# Antibody mutations against a RelE/ParE family toxin

The surface this antibody Fv covers is mostly helical, with an adjoining strand, and mixes acidic, basic and nonpolar side chains. It belongs to a Collinsella type II toxin-antitoxin system RelE/ParE family toxin, possibly one domain of it. All structures and binding outcomes here are computed, and none has been measured.

Target sequence: MAYNVKILPTAEQEVDDIVDYLLGHGIFTARHFPDKYRSQLQLLQSGVVDYGLSKLPELAVLGYHACLVNSYVMLYYYDNEDVVIAHVFHQSQDYAALVISRNRFELLDDD

Starting design, the first running best: VH: EVQLVESGGGLIQPGGSLRLSCVVSGFDVEDNSISWIRQAPGKGLEWVSVIGLFDTIEYADSVKGRFTISRDSSQNTLYLQMNSLRAEDTAVYYCARGPSRATAWGQGTLVTVSS VL: DIQMTQSPSPLSASVGDRVTITCQASQDISIKLNWYQQKPGKAPKLLIHDASTLQAGVPSRFSGSGSGTDFTFTISSLQPEDIATYYCQQYKGYSVTFGGGTKVEIK

Predicted complex (target, then binder):
């Protein structure tokens, strides 16, 4: 089953920040992440892969799935026919804490 | 060094069409979120449209169905196709890098819609 | 759409004055608010993002605060080069809207 990919504004901004950071190290460095990001989104859109719930219990209980995009963790969930990309963080960050602090408003939204 | 240069503005009658271009350097147009933002003469800023890395597209309600955002990676160029133009579309049109915060802006191109 | 109301507009002040501009959102936008400066004939420039975070290279006399619906932009000591129109901009959800702008003039 194919999904509609929806990208939350938080994820769009986090992706923009990643690309902006990587551009500071040269345009060649900045191309690797967008390529992998698009590839992962295409795989999720196809519905043939799901990487499963996050291994962090506090994110899994909220329904977040997790996969890698290079050294970044992409957090996503399903809503009917949509796969919703909620966050993208560097894997070394305390992203469970960041999600909980940033999402207190997003989880109360009309999303 | 990041640069955005808009072009394609001009004088057009109501109901007409124009295509704006934004040539980018310092980053790849397909690897960044890029927006169109407009400013009517003597007025404030109005967001028009954005295209994201996975070709996610959003439009302001005022232009939905009339404007189409697109990009061509081979020319590193962002486009705004404007159809069914109205007097209230008269503005300087800027392209800017970023979906939620506009970190780099072009100089703008003027579109005048007048009979 | 989330409406953004800026005040005052216009604003006249003397060099050295503390300048305060407020921006009110029609609904809770958390800290998802940016401030831009636009000098005459120029494109806008991002000064502050996420309510209070200064962009690199922006002088420390500029600051921002607030969350929810009420936001404040401050110039601690107005300089002649700060004559410009200032805009707030929200990015909650998928839509983006700007405030009406505050033109800051030297009296």
């Amino acid at each position: 089953m194919a999904y509609n990919v929806k990208i939350l504004p938080t994820a769009e901004q986090e992706v923009d920040d990643i690309v902006d950071y990587l551009l500071g190290h040269g345009i060649f460095t900045a191309r690797h992440f967008p390529d992998k990001y698009r590839s992962q989104l295409q795989l999720l859109q196809s519905g043939v892969v799901d990487y499963g719930l996050s291994k962090l219990p506090e994110l899994a209980v909220l329904g977040y799935h997790a996969c890698l995009v290079n050294s970044y963790v992409m957090l996503y969930y399903y809503d009917n026919e949509d796969v919703v990309i909620a966050h993208v963080f560097h894997q070394s960050q305390d992203y469970a804490a960041l999600v909980i602090s940033r999402n207190r408003f997003e989880l109360l939204d009309d999303d | 060094e990041v640069q955005l240069v808009e072009s394609g503005g001009g004088l057009i009658q109501p109901g007409g069409s124009l295509r704006l271009s934004c040539v980018v350097s310092g980053f790849d147009v397909e690897d960044n979120s890029i927006s169109w933002i407009r400013q009517a003469p003597g007025k404030g800023l109005e967001w028009v449209s954005v295209i994201g890395l996975f070709d996610t597209i959003e439009y302001a309600d005022s232009v939905k169905g009339r404007f189409t955002i697109s990009r061509d990676s081979s020319q590193n160029t962002l486009y705004l196709q404007m159809n069914s133009l109205r007097a209230e579309d008269t503005a300087v049109y800027y392209c800017a890098r970023g979906p939620s915060r506009a970190t780099a802006w072009g100089q703008g191109t003027l579109v005048t819609v007048s009979s | 759409d989330i409406q953004m109301t800026q005040s005052p507009s216009p604003l006249s002040a003397s060099v050295g004055d503390r300048v305060t501009i407020t921006c009110q959102a029609s609904q809770d936008i958390s800290i998802k608010l940016n401030w831009y400066q636009q000098k005459p004939g120029k494109a806008p420039k991002l000064l502050i993002h996420d309510a209070s975070t200064l962009q690199a290279g922006v002088p420390s006399r500029f600051s921002g605060s607030g969350s929810g619906t009420d936001f404040t932009f401050t110039i601690s000591s107005l300089q002649p080069e700060d004559i410009a129109t200032y805009y707030c901009q929200q990015y909650k959800g998928y839509s983006v809207t700007f405030g009406g702008g505050t033109k800051v003039e030297i009296k």

H: and L: mark the antibody's heavy and light chains, and unprefixed residues are the target's. Numbering is sequential along each chain.

## Variant 1

Compared with the running best, do H:D31N and H:F54T improve binding?

Prediction: No, binding is on a par. In CDR-H1, H:Asn31 trades a salt bridge to Arg38 for a hydrogen bond and removes a negative charge near Asp35. In CDR-H2, the smaller H:Thr54 packs against Ile7 and Tyr37 instead of Val5, Arg38, Leu41 and Gln42. Gains and losses may cancel, and the starting design stays.

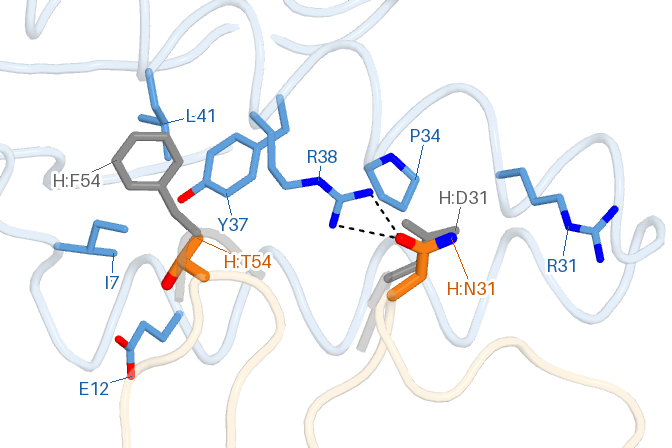
H:F54T and H:D31N near Ile7, Pro34, Tyr37 and Arg38, with old side chains gray, new ones orange and target residues blue. Each close-up shows one of several predicted models, with close polar atoms joined by dashes; the discussion ignores those that don't recur across predictions.

## Variant 2

What is the binding outcome of H:R101P with L:Y94H?

Prediction: No meaningful shift. Proline in CDR-H3 gives up the salt bridge to Asp17, and nearby H:Pro99 leaves Asp16. In CDR-L3, histidine rests against Pro9 as tyrosine did. The Asp17 bridge appears dispensable here, but neither mutation is kept.

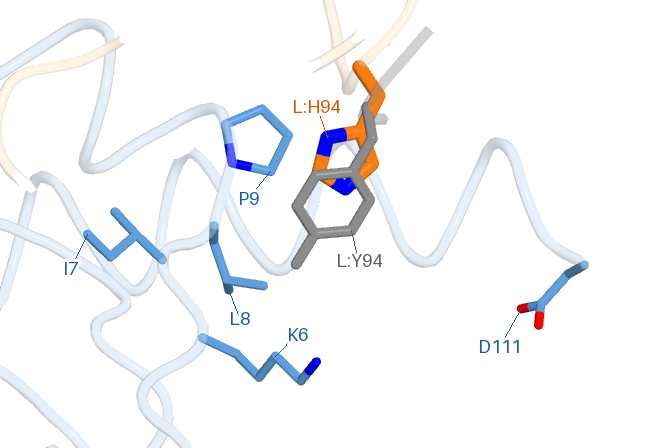
L:Y94H beside Leu8 and Pro9.

## Variant 3

True or false: relative to the running best, H:D31L with L:K92R would favor binding.

Prediction: False; the pair would disfavor it. H:Leu31 lies against Arg31, Pro34 and Asp35 but cannot form the old bridge to Arg38. L:Arg92 exchanges a salt bridge with Asp109 for a hydrogen bond to the Phe105 backbone. A greasy side chain among charges may be the cost, and both mutations are dropped.

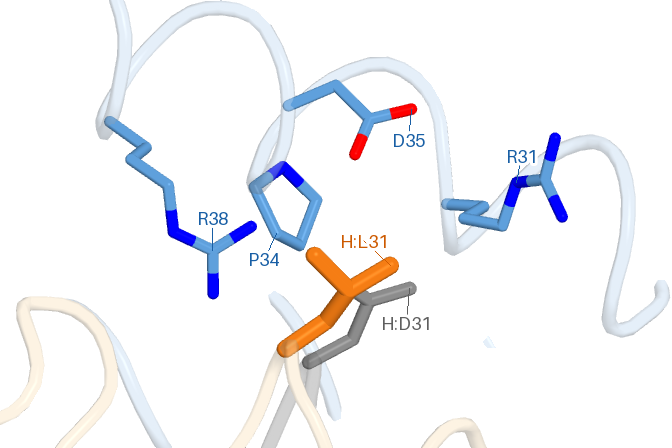
H:D31L among Arg31, Pro34, Asp35 and Arg38.

## Variant 4

Do H:E30D and H:D31Y bind better than the running best?

Prediction: No, binding declines. H:Asp30 preserves the backbone hydrogen bond to Arg38. H:Tyr31 packs against Arg31, Pro34 and Asp35 and hydrogen-bonds to Asp35, yet loses the Arg38 bridge. As with leucine, extra packing seems a poor substitute for that polar link. The pair is discarded.

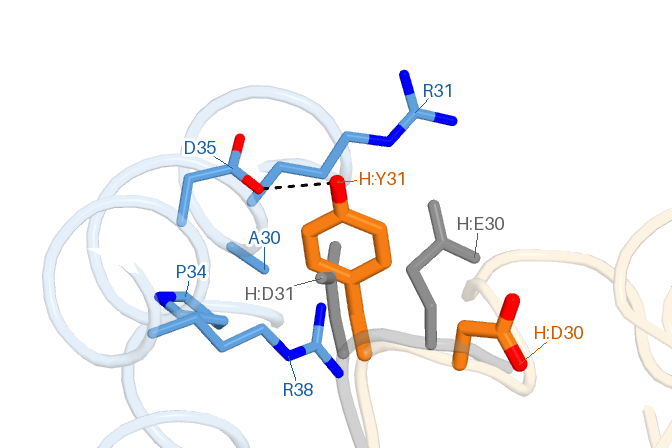
H:D31Y and H:E30D near Arg31, Asp35 and Arg38.

## Variant 5

What do H:D28I and H:R101G do to binding?

Prediction: No meaningful shift, so neither is kept. H:Ile28 replaces a salt bridge to Arg31 with packing against Ile27 and Arg31. H:Glu30 and H:Asp31 now pair with that arginine, which may compensate. Glycine at H:101, like proline, forfeits the Asp17 bridge without evident cost.

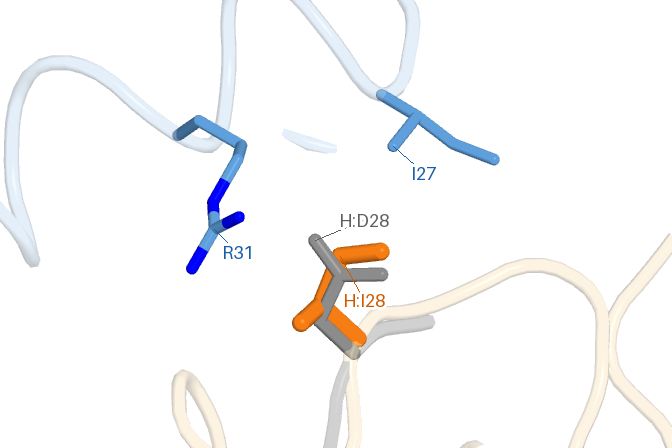
H:D28I beside Ile27 and Arg31.

## Variant 6

True or false: H:F27W with H:S100D would favor binding over the running best.

Prediction: False; it would strongly disfavor binding. H:Trp27 packs against Leu23 as phenylalanine did. H:Asp100 makes a backbone hydrogen bond to Gln13, which serine only grazed, while L:Tyr91 loses its packing there. The contacts do not explain so large a drop, though added negative charge facing an acidic helix could contribute. Both are dropped.

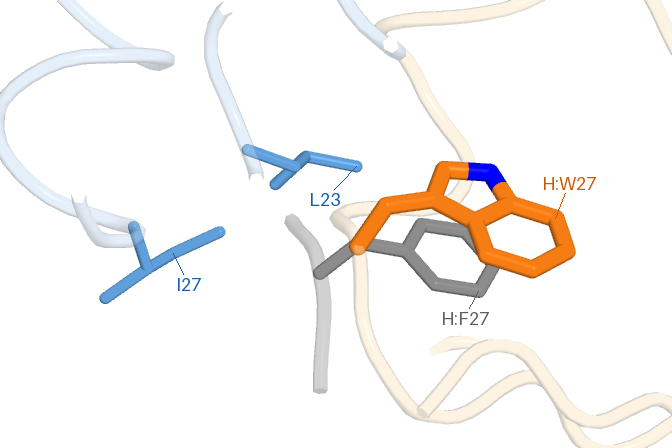
H:F27W beside Leu23 and Ile27.

## Variant 7

Against the running best, is binding improved by H:N32R and H:G52Y?

Prediction: No, it declines. H:Asn32 only brushed Val19 and Leu23, whereas arginine bridges to Asp16 and Asp20. H:Tyr52 reaches Glu12, where glycine had no steady contact. However, H:Phe27 leaves Leu23 and H:Ser33 loses its hydrogen bond to Asp16, so the long arginine may disturb its neighbors. The running best stands.

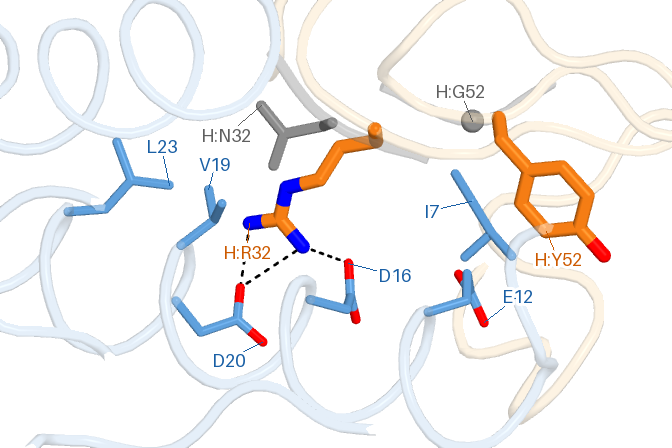
H:N32R and H:G52Y near Glu12, Asp16, Val19 and Asp20.

## Variant 8

What is the binding outcome of H:E30Q with L:D28L?

Prediction: No meaningful shift. H:Gln30 retains the hydrogen bond to Arg38, a backbone interaction that needs no charged side chain. In CDR-L1, L:Leu28 just grazes Asp109, where aspartate had no steady partner. Neither is carried forward.

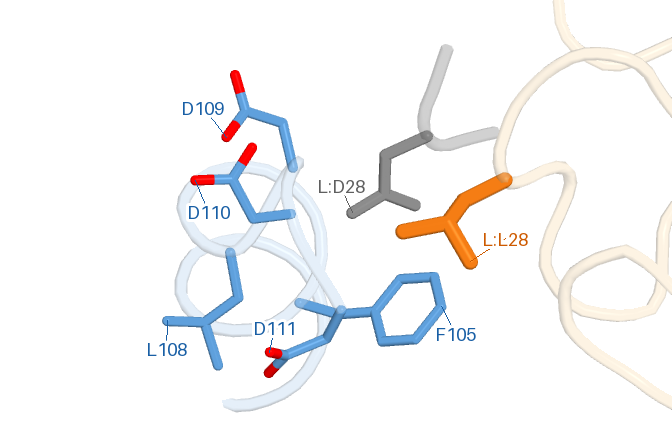
L:D28L near Phe105 and Asp109.

## Variant 9

True or false: L:K92R with L:Y94D would favor binding over the running best.

Prediction: False; binding would be essentially unaffected. L:Arg92 gives up the Asp109 bridge to pack against Phe105 and hydrogen-bond to its backbone. L:Asp94 loses most of the ring's contact with Pro9. Neither is kept, but the tolerance of L:K92R here points toward H:D31L as the liability in variant 3.

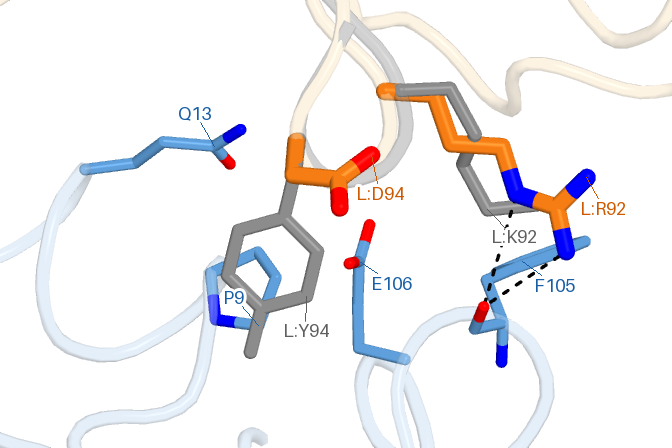
L:K92R and L:Y94D near Pro9 and Phe105, with the old binder overlaid on the new pose.

## Variant 10

Do H:R97V and L:D28G improve on the running best?

Prediction: No, binding declines sharply. Valine in CDR-H3 abolishes the salt bridge to Asp20, while L:Gly28 gains a backbone hydrogen bond to Asp109. The antibody shifts, separating H:Phe27 from Leu23 and breaking the bridge from H:Asp31 to Arg38. H:Arg97 is probably an anchor, though it is not tested alone. Both mutations are discarded.

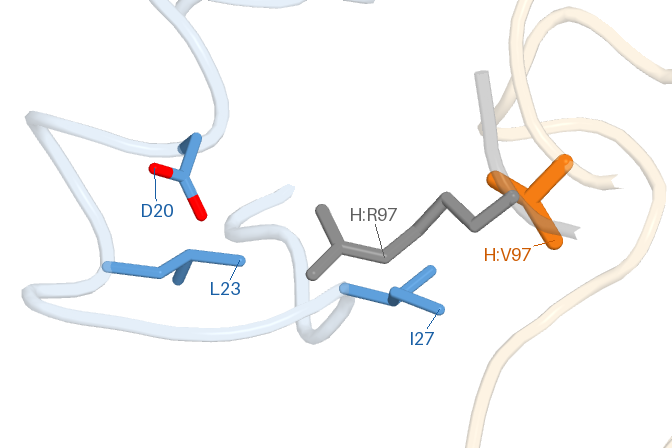
H:R97V near Asp20, Leu23 and Ile27.

## Variant 11

What happens to binding with H:N32D and H:R101F?

Prediction: A large reduction. The complex cannot be modelled with confidence, so no new contacts can be read. H:N32D adds negative charge where arginine earlier reached Asp16 and Asp20, making repulsion plausible. H:R101F removes the Asp17 partner, a loss tolerated before, but its bulk may also matter. The pair is dropped.

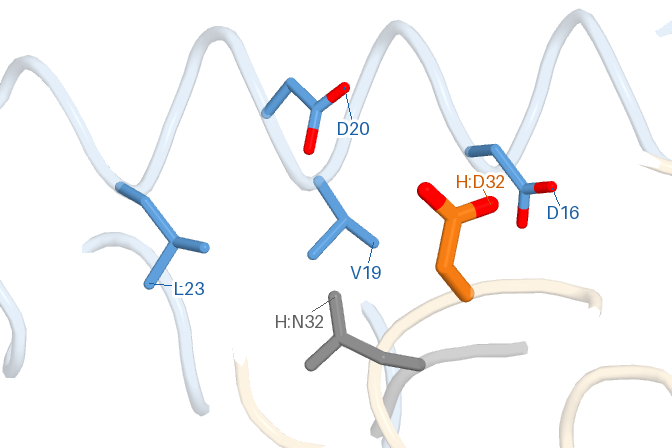
H:N32D near Asp16, Val19, Asp20 and Leu23.

## Variant 12

True or false: relative to the running best, H:D31N with H:G52Y would favor binding.

Prediction: True. H:Asn31 keeps the packing against Pro34 and hydrogen-bonds to Arg38 without placing a like charge beside Asp35. H:Tyr52 adds packing against Glu12, and H:Ser100 replaces H:Ser33 in hydrogen-bonding to Asp16. Each mutation has appeared with a different partner without a gain, so the credit stays shared. Both enter the new running best.

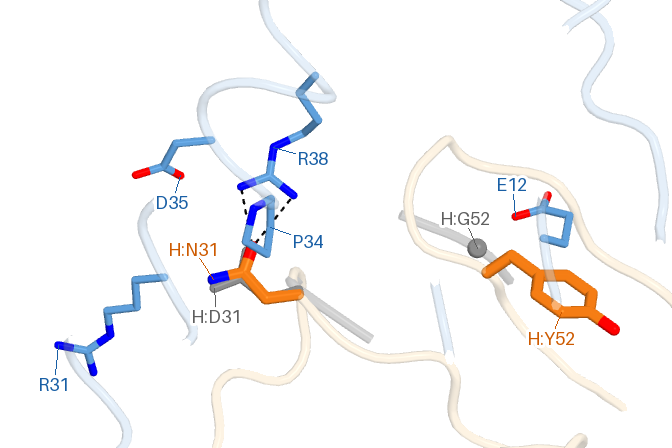
H:D31N and H:G52Y near Glu12, Pro34, Asp35 and Arg38.

## Variant 13

Compared with the running best, do H:Y52L and L:S30L improve binding?

Prediction: No, binding declines. H:Leu52 still packs against Glu12, while L:Leu30 makes only glancing contact with Phe105, against which serine packed. The light-chain loop may fit less well, but these small contact changes do not settle the cause. Neither is kept.

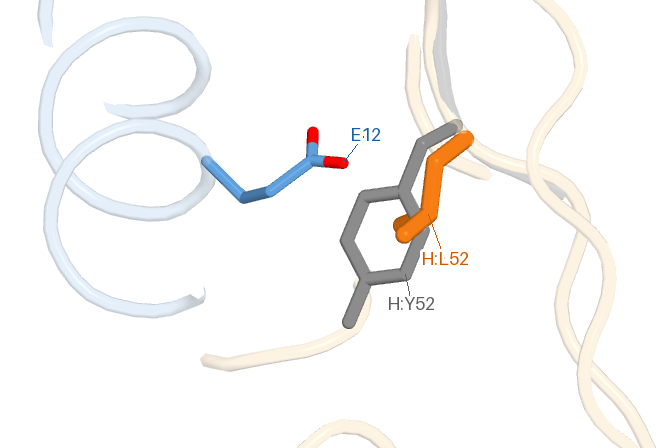
H:Y52L beside Glu12.

## Variant 14

What is the binding outcome of H:F54T with H:T103R?

Prediction: An improvement. H:Thr54 gives up much of the ring's packing but holds Ile7, meets Tyr37 and hydrogen-bonds to Glu12. In CDR-H3, H:Thr103 hardly reached Asp20, whereas arginine packs against it and forms a salt bridge. Positive charge plausibly suits this acidic helix, although neither mutation is isolated. Both join the running best.

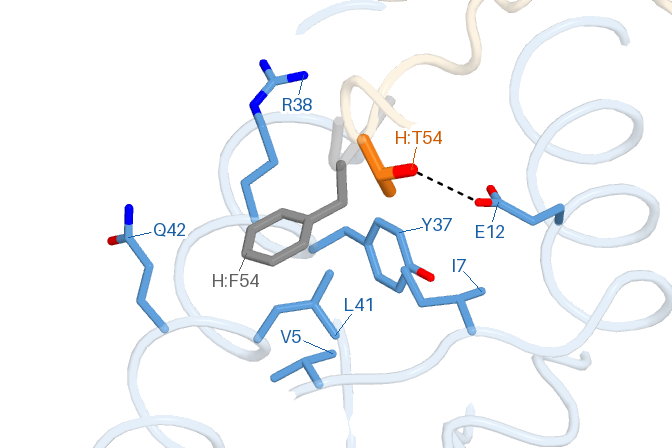
H:F54T among Ile7, Glu12, Tyr37 and Leu41.

## Variant 15

True or false: H:Y52D with H:P99V would favor binding over the running best.

Prediction: False; binding would stay about level. H:Asp52 replaces packing against Glu12 with a like charge, and H:Thr54 and H:Thr56 lose their hydrogen bonds to that glutamate. H:Val99 may offset this: where proline only skimmed Asp16, it packs against Glu12 and Asp16 and makes a backbone hydrogen bond to Asp16. The running best is unchanged.

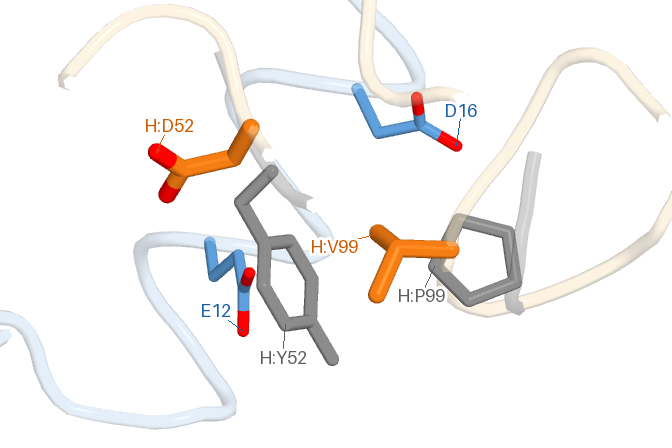
H:P99V and H:Y52D near Glu12 and Asp16.

## Variant 16

Is binding better with L:K32Y and L:Y91M than with the running best?

Prediction: Yes, binding improves. In CDR-L1, L:Tyr32 exchanges lysine's hydrogen bonds to Thr10 and Gln13 for packing against Thr10 and Arg102. L:Met91 still packs against Gln13 but loses a backbone hydrogen bond to it, while H:Pro99 and H:Arg101 gain contact there. An uncharged ring may suit Arg102 better than lysine does, and flexible methionine may let CDR-H3 settle. Both are carried forward.

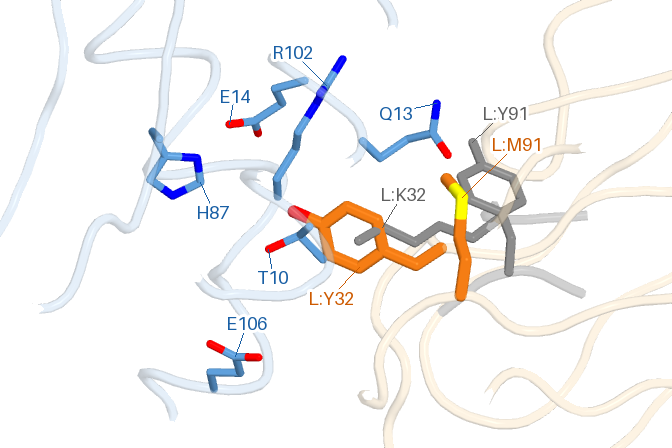
L:K32Y and L:Y91M near Thr10, Gln13 and Arg102.

## Variant 17

What is the binding outcome of H:G26L with H:L53W?

Prediction: A large reduction. H:Leu26, like glycine, scarcely meets Leu23 and Ile27. H:Trp53 keeps leucine's contacts with Tyr37 and Arg38 and adds Val15 and Pro34. Elsewhere, H:Pro99 and H:Arg101 lose interactions with Gln13, and L:Ser30 loses its hydrogen bond to the Arg102 backbone. The large ring may wedge the partners apart, or losing glycine may strain CDR-H1. Both are dropped.

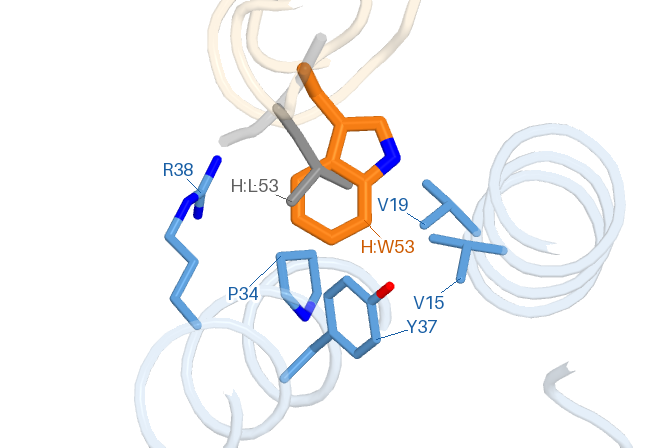
H:L53W among Val15, Pro34, Tyr37 and Arg38.

## What this target wants from a binder

The best design overall is variant 16, carrying H:D31N, H:G52Y, H:F54T, H:T103R, L:K32Y and L:Y91M. Its interface is modelled with confidence, and it is predicted to bind far better than the starting design.

Final sequence: VH: EVQLVESGGGLIQPGGSLRLSCVVSGFDVENNSISWIRQAPGKGLEWVSVIYLTDTIEYADSVKGRFTISRDSSQNTLYLQMNSLRAEDTAVYYCARGPSRARAWGQGTLVTVSS VL: DIQMTQSPSPLSASVGDRVTITCQASQDISIYLNWYQQKPGKAPKLLIHDASTLQAGVPSRFSGSGSGTDFTFTISSLQPEDIATYYCQQMKGYSVTFGGGTKVEIK

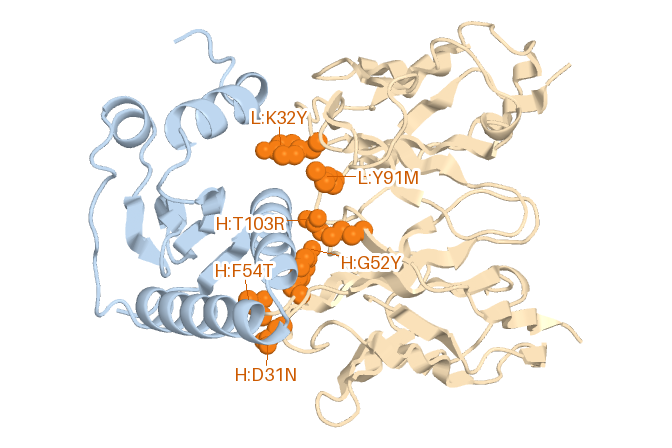
The final complex, with the target pale blue, the binder pale orange and side chains that differ from the start as orange spheres.

The predictions favor positive charge from CDR-H3 against the acidic helix. H:Arg97 pairs with Asp20 and H:Arg103 with Asp16, Asp17 and Asp20, while H:Arg101 appears more replaceable.

Around Pro34, Tyr37 and Arg38, they favor modest side chains: a small polar one at H:31 that reaches Arg38, leucine at H:53 and threonine beside it at H:54. In the favored design, H:Phe27 covers Leu23 and H:Tyr52 rests against Glu12. On the light chain, L:Tyr32 packs against Thr10 and Arg102, and L:Met91 against Gln13.

The predictions argue against removing H:Arg97, adding acids at H:32 or H:100, placing arginine at H:32, leucine or tyrosine at H:31, or tryptophan at H:27 or H:53. Because every variant pairs its mutations, each of these preferences remains an inference.